Mutating a nanobody against a nucleotidyl transferase domain

The target was a polymerase nucleotidyl transferase domain-containing protein.

Target sequence: MKLIKPEEHLAIAEFKQKIIDKFGRAEVTIFGSKARGNENVYSDIDLLVLLEGEVNNSIEEEIFDLGFEVELKYDVILGIVIYSKKFWNSSGKLLPLYNNISREGIIVQ

Starting nanobody, numbered sequentially rather than by an antibody scheme: DVQLVESGGGLVQPGGSLRLSCAASGFTFGIADMSWFRQAPGKEREFIGAILPKLDTVYYAVSEKGRFTISRDNSKNTLYLQMNSLRPEDTAVYYCAAASEEGVLPSADLYDYWGQGTLVTVSS

The predicted pose of the binder on its target:
């Protein structure tokens, strides 16, 4: 059984490229059921986005808009979580999500 | 007639580096999804990363962030794993795998072809 469908791989890659084109360097990581390999066909694709710079409401809205474009194009559902790389590697380590991603996450290069 | 042969394993000190090779034959190398896994004694096989050439995408387990790099040389039909900053916990048999279907990722059950593995020991 395939964990991530070809269209889902394309969606993830295009989403990452759109973020890089707009914000520069970024890390995109798959987590949740898709990363663990126990998803069904209708599971969301959960993505952590780490930006080099600061993250504010305007930047978050732009990223959600880019995600929506990809969702419509590929008929997928993206669960997008956004943090700065600085926060993620400092205070973010206290989040339960940090441990889950460190254990089970899959980085998109 | 698919054949995968890993090489390059051996004894290395903590903090050291090692490059593993996987020589492949019997399929169209440049389009096949391929991955590296490892298995430490008493543990299940663990996904390291995958290269999906049709999608021009490489995936890595977060646990290996920044230490390991997957690459390939299509002229030599060879997949590589560059390992840096090695730790005793990296001691394992390292396996190369290939899938006949697209879009496979961290589940070992989804790969159809496996090499015999190469042992990496990280010890003082």
């Amino acid at each position: 059984m395939k964990l991530i469908k070809p269209e889902e791989h394309l969606a993830i890659a295009e989403f990452k490229q759109k973020i890089i084109d707009k914000f520069g360097r970024a890390e995109v990581t798959i987590f949740g059921s898709k990363a663990r390999g126990n998803e069904n066909v209708y599971s969301d694709i959960d993505l952590l986005v780490l930006l080099e710079g600061e993250v504010n409401n305007s930047i978050e809205e732009e990223i959600f808009d880019l995600g929506f474009e990809v969702e419509l194009k590929y008929d997928v559902i993206l669960g997008i979580v956004i943090y700065s790389k600085k926060f993620w590697n400092s205070s973010g380590k206290l989040l339960p999500l940090y441990n889950n991603i460190s254990r089970e996450g899959i980085i998109v290069q | 007639d698919v054949q995968l042969v890993e090489s390059g394993g051996g004894l290395v000190q903590p903090g050291g580096s090692l490059r593993l090779s996987c020589a492949a034959s019997g399929f169209t190398f440049g389009i096949a999804d391929m991955s590296w896994f490892r298995q430490a004694p008493g543990k299940e096989r663990e996904f390291i990363g995958a290269i999906l050439p049709k999608l021009d995408t490489v995936y890595y387990a977060v646990s290996e962030k920044g230490r390991f790099t997957i690459s390939r040389d299509n002229s030599k039909n060879t997949l590589y794993l560059q390992m840096n900053s090695l730790r005793p916990e990296d001691t394992a048999v390292y396996y190369c795998a290939a899938a006949s279907e697209e879009g496979v990722l961290p589940s070992a059950d989804l790969y159809d072809y496996w090499g015999q593995g190469t042992l990496v020991t990280v010890s003082s």

All structures and binding changes here were predicted by computation, not measured.

In round 1, the model suggested that E101D, in the binder's CDR3, did not affect recognition of the target. Glutamate had only grazed target K2. Aspartate rested against it, but binder L110 lost contact with target L3. The starting design remained the parent, the best design so far.

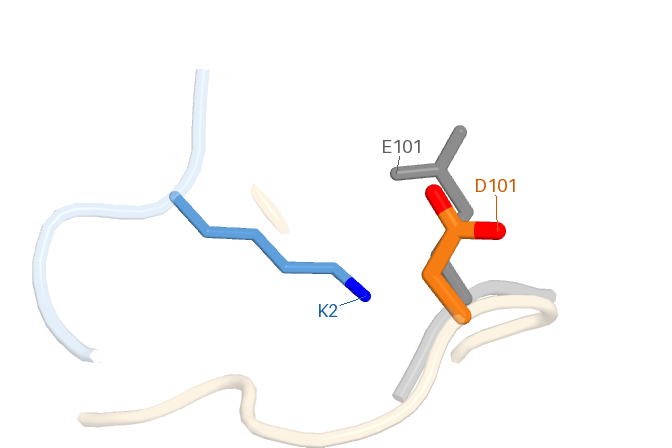
E101D beside target K2, with the old side chain gray, the new one orange and the target blue. Each close-up shows one of several predicted models, with close polar atoms joined by dashes; some don't hold up in repeat predictions, and the text doesn't count them.

In round 2, Y59R in CDR2 was predicted to leave the nanobody binding far less tightly. Tyrosine had hydrogen-bonded to target H9 and lain against H9, I30, I106 and V108. Arginine gave no reliable structure of the complex, perhaps because its charge suited this largely hydrophobic patch poorly.

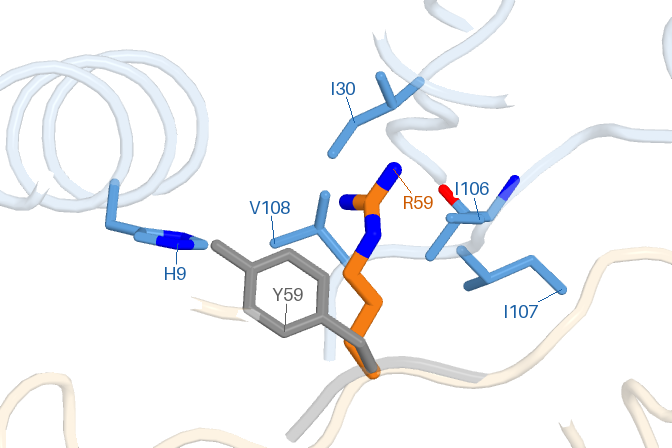
Y59R laid onto the parent's pose, with target H9, I30, I106 and V108.

Round 3 tested Y59N, and relative to the parent, predicted binding deteriorated sharply. The binder could not be placed with confidence. Asparagine is neutral but short and polar, so it probably could not replace the ring's hydrophobic contacts.

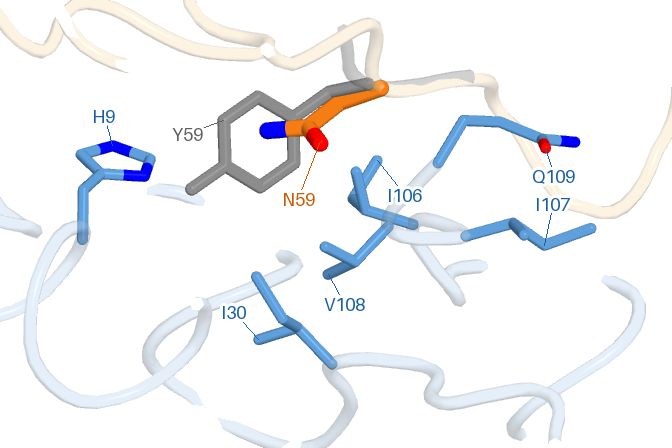
Y59N with target H9, I30, I106 and V108.

Put simply, Y59V in round 4 made the modelled binder stick far less tightly. Again no dependable pose emerged. Hydrophobicity alone was apparently insufficient, since small, branched valine lacks the reach and flat face of a ring.

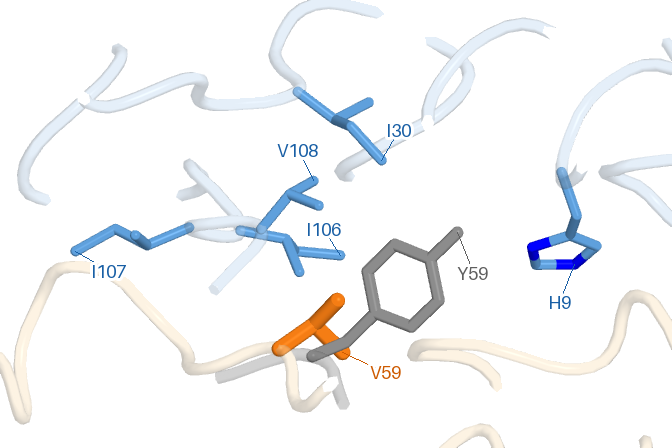
Y59V with target H9, I30, I106 and V108.

In round 5, the model suggested that V58T in CDR2 left recognition about the same. Both residues hydrogen-bonded to target Q109 backbone to backbone, which requires no particular side chain. A salt bridge appeared between binder E101 and target K2, without evident benefit.

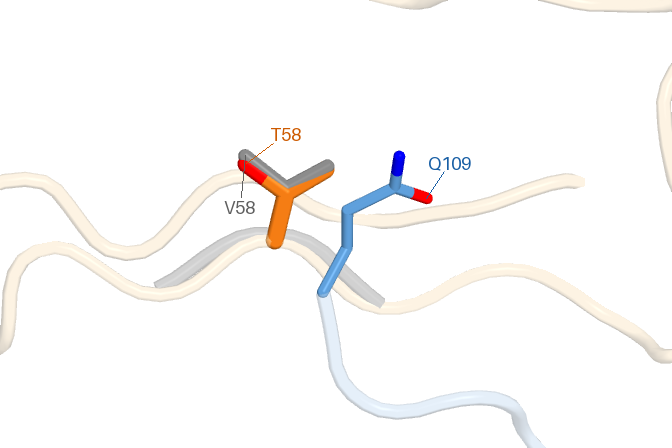
V58T beside target Q109.

Y59H, in round 6, was expected to leave the nanobody binding far less tightly. No trustworthy pose was found. Histidine is aromatic, but its smaller, more polar ring was presumably a poor match for target I30, I106 and V108.

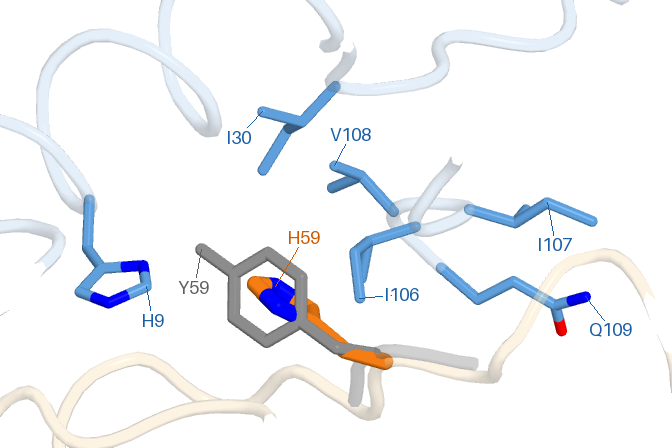
Y59H with target H9, I30, I106 and V108.

Round 7 introduced S107F in CDR3, and predicted binding stayed level with the parent. Serine had made no steady contact, whereas phenylalanine reached target L3, A35, R36 and G37. Covering more surface did not by itself improve the design.

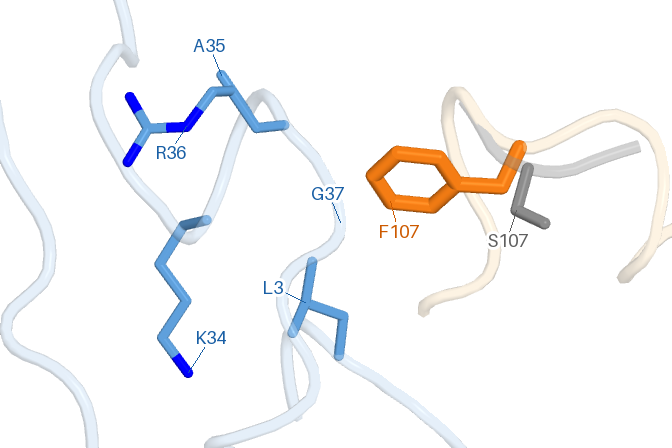
S107F with target L3, A35, R36 and G37.

In short, L105K in round 8 made the modelled binder hold on far more weakly. This CDR3 leucine had nestled against target I4 and H9, and the lysine variant could not be reliably positioned. A likely cost was bringing a charge into a snug nonpolar contact.

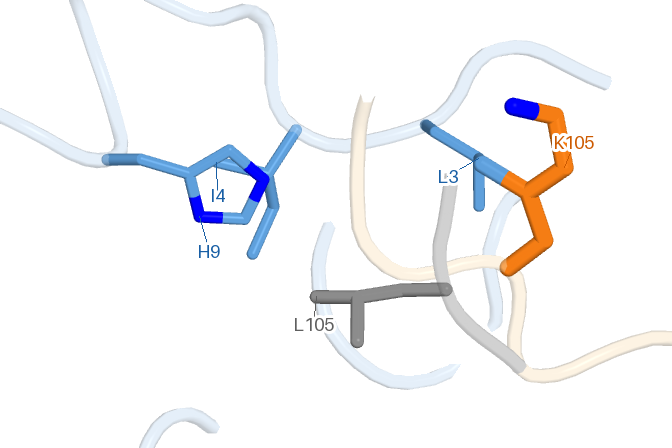
L105K with target L3, I4 and H9.

In round 9, the model indicated that L110F in CDR3 did not alter recognition. Leucine had touched target M1, K2 and L3, and phenylalanine kept M1 and L3. The target's N-terminus seemed to accept either hydrophobic side chain.

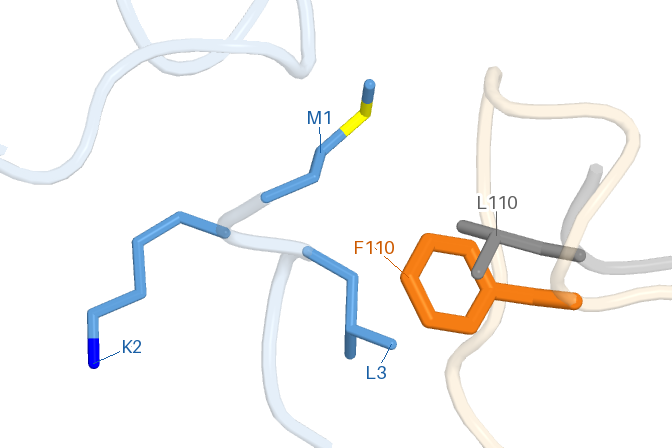
L110F with target M1, K2 and L3.

Round 10 combined V58T with E102P and G103T in CDR3, and the nanobody was predicted to bind about as tightly as before. T58 kept the backbone bond to target Q109. Proline gave up the glutamate's faint contacts with target K2 and P6, while T103 met target P6 and binder L110 lost target L3. Small gains and losses may have cancelled.

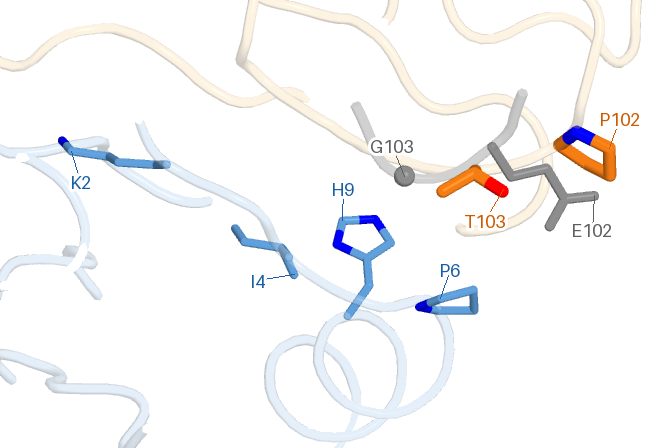
G103T and E102P with target K2, I4, P6 and H9.

Round 11 tried G103N, and computed binding was essentially unchanged. Glycine had brushed target K2, L3, I4 and H9, and asparagine settled against P6 and H9. There was apparently room for a side chain but little reward for one. The starting design was still the parent.

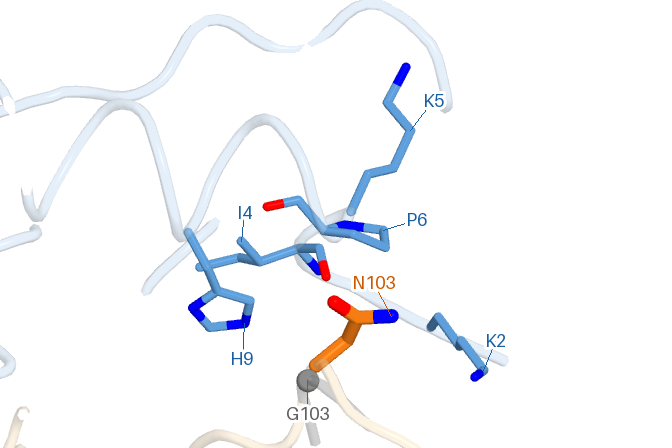
G103N with target K2, I4, P6 and H9.

Put simply, K54P in round 12 made the modelled binder stick more tightly. This CDR2 lysine had lacked a stable contact, whereas proline lay against target L10. Binder P53 gained a backbone hydrogen bond to target H9, binder T57 came against H9, and binder G103 formed a backbone bond with target I4, although binder L55 and L105 lost H9. Proline restricts the backbone and may have held the loop in a favorable shape. This variant became the parent.

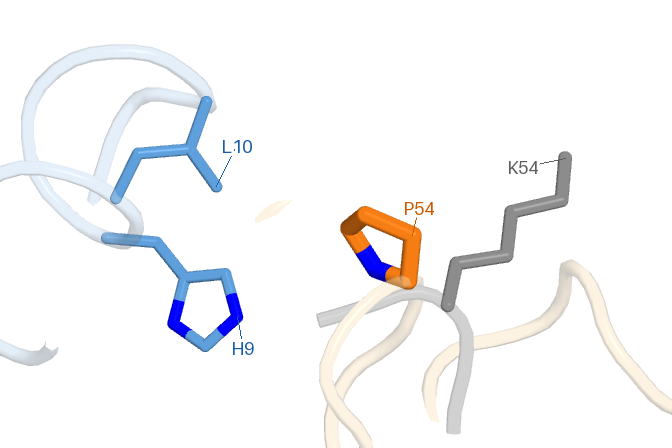
K54P with target H9 and L10.

In round 13, the model suggested that T57I in CDR2 made little difference to recognition. Isoleucine kept the contact with target H9 and added A13, but binder P53 lost its hydrogen bond to H9, possibly an even trade. Threonine was retained.

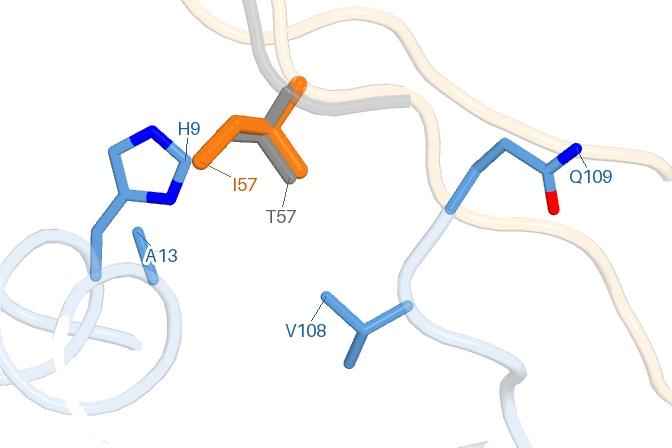
T57I with target H9, A13, V108 and Q109.

In round 14, P53Y, Y59H and E102M together were predicted to leave the nanobody binding far less tightly. In the parent, P53 had bonded to target H9, Y59 had covered the hydrophobic patch, and E102 had touched target P6. The variant had no reliable pose. Y59H, damaging alone earlier, could have accounted for the loss, so the other mutations could not be judged.

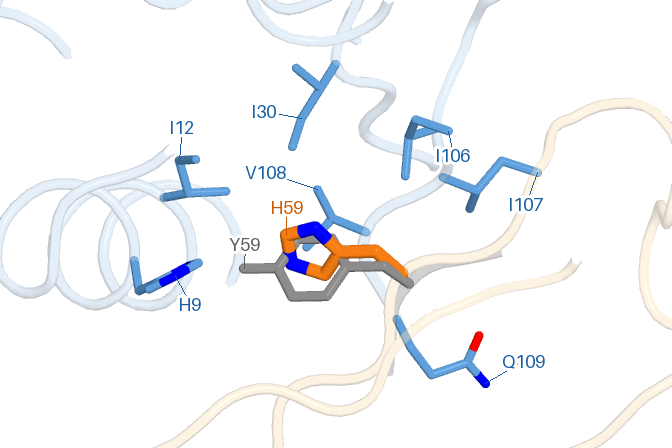
Y59H with target H9, I12, I30, I106 and V108.

Round 15 tested P106S in CDR3, and relative to the parent, predicted binding improved. Proline had pressed against target L3 and I106, while serine only skimmed target A35 and I106. Binder E101 and E102 also lost their respective contacts with target K2 and P6. These losses did not explain the gain, though a freer loop may have helped. P106S joined K54P in the parent.

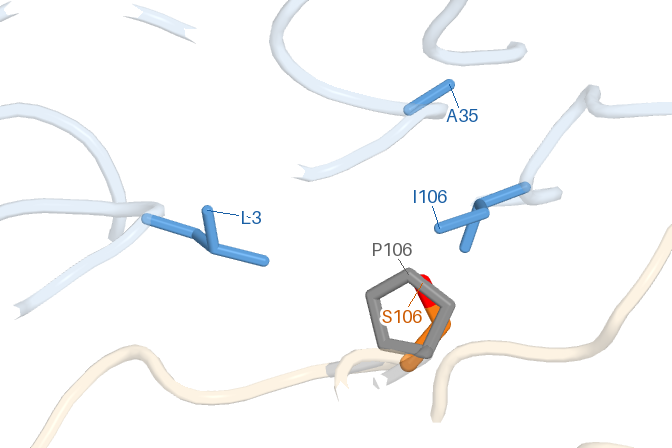
P106S with target L3, A35 and I106.

In plain terms, L55I, Y59F and S107D in round 16 made the modelled binder stick more tightly. Residue 55 shifted its contact from target L10 to H9. F59 kept the ring's contacts with target H9, I30, I106 and V108 but, lacking a hydroxyl, lost the hydrogen bond to H9. Residue 107 exchanged light contacts with target L3 and G37 for one with M1.

Elsewhere, binder T57 gained a hydrogen bond to target H9, while binder P53 and G103 lost backbone bonds to target H9 and L3, respectively. No single mutation could be credited, but the tyrosine hydroxyl was evidently dispensable in this setting. All three were carried forward.

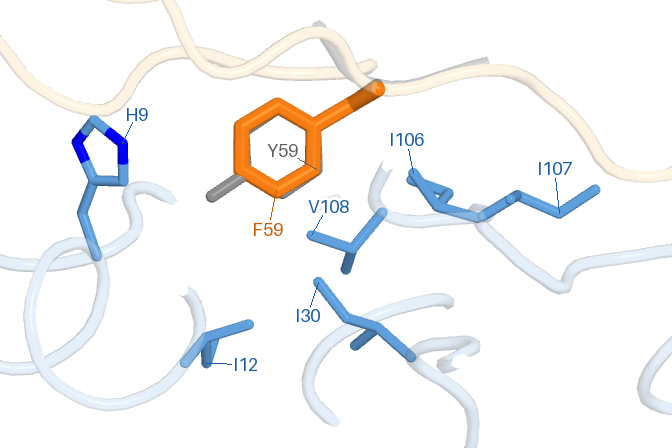
Y59F with target H9, I12, I30, I106 and V108.

In round 17, the model suggested that D107E did not affect recognition. Aspartate had just reached target M1, and the longer glutamate lay against target K2. Placing an acid beside this lysine brought no clear advantage, and aspartate stayed.

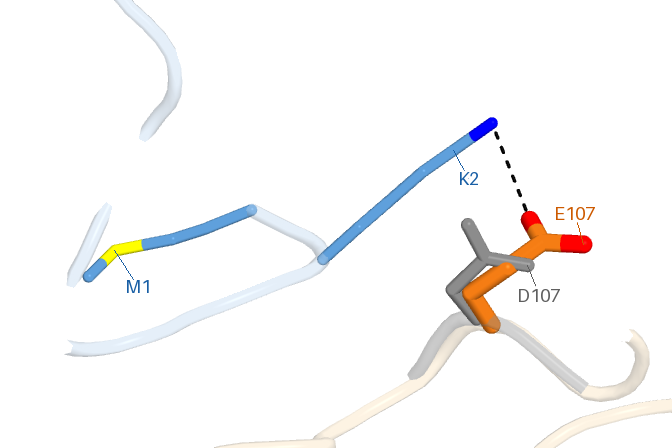
D107E with target M1 and K2.

In round 18, L52R in CDR2 was expected to leave the nanobody binding far less tightly. Leucine had made only marginal contact with target H9 in the parent, too little to explain the loss, and the variant could not be confidently placed. A long, charged side chain may have disturbed the loop or crowded the residues around H9.

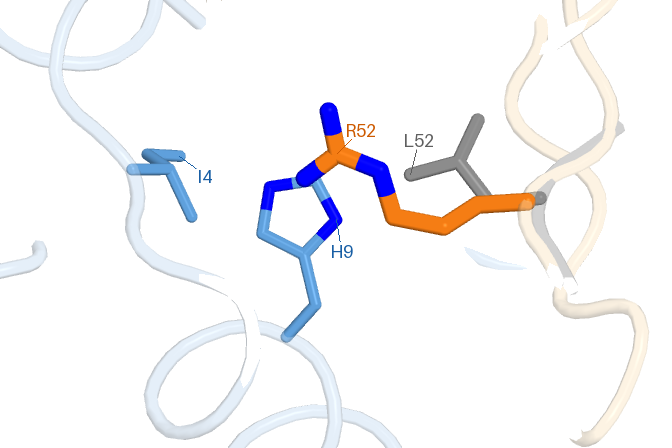
L52R with target I4 and H9.

The best design overall came from round 16 and carried K54P, L55I, Y59F, P106S and S107D. It was predicted to bind far better than the starting nanobody, and its interface was modelled with confidence.

Final sequence: DVQLVESGGGLVQPGGSLRLSCAASGFTFGIADMSWFRQAPGKEREFIGAILPPIDTVFYAVSEKGRFTISRDNSKNTLYLQMNSLRPEDTAVYYCAAASEEGVLSDADLYDYWGQGTLVTVSS

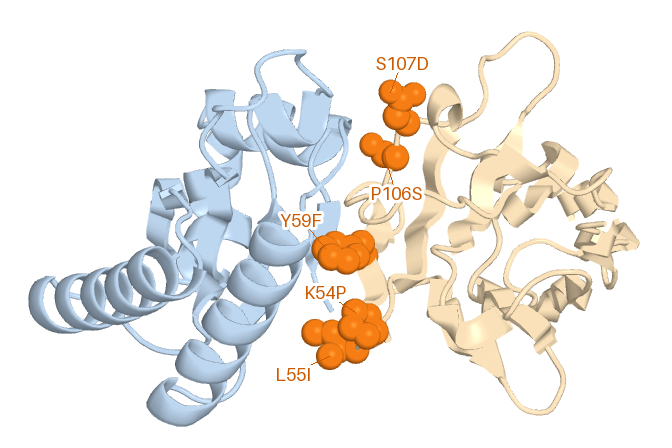
The final complex, with the target pale blue, the binder pale orange and side chains that differ from the start as orange spheres.

Above all, the predictions favored a large aromatic ring, phenylalanine or tyrosine, at binder position 59, against target H9, I30, I106 and V108. Around it, binder V58, Y60 and V62 made backbone hydrogen bonds to target Q109, I107 and G105. Binder F47 and V62 added hydrophobic packing, and binder K65 formed a salt bridge with target E27, though these framework positions were never varied.

The predictions also favored proline at binder position 54, leucine at 52 and 105, and serine over proline at 106. Binder I55 and T57 met target H9 in the best design, but I55, like F59 and D107, was supported only in combination. The changes to avoid were arginine at 52, lysine at 105, and charged, small or more polar replacements at 59. Extra contacts from larger side chains at 57, 103 and 107 were tolerated but brought no predicted gain.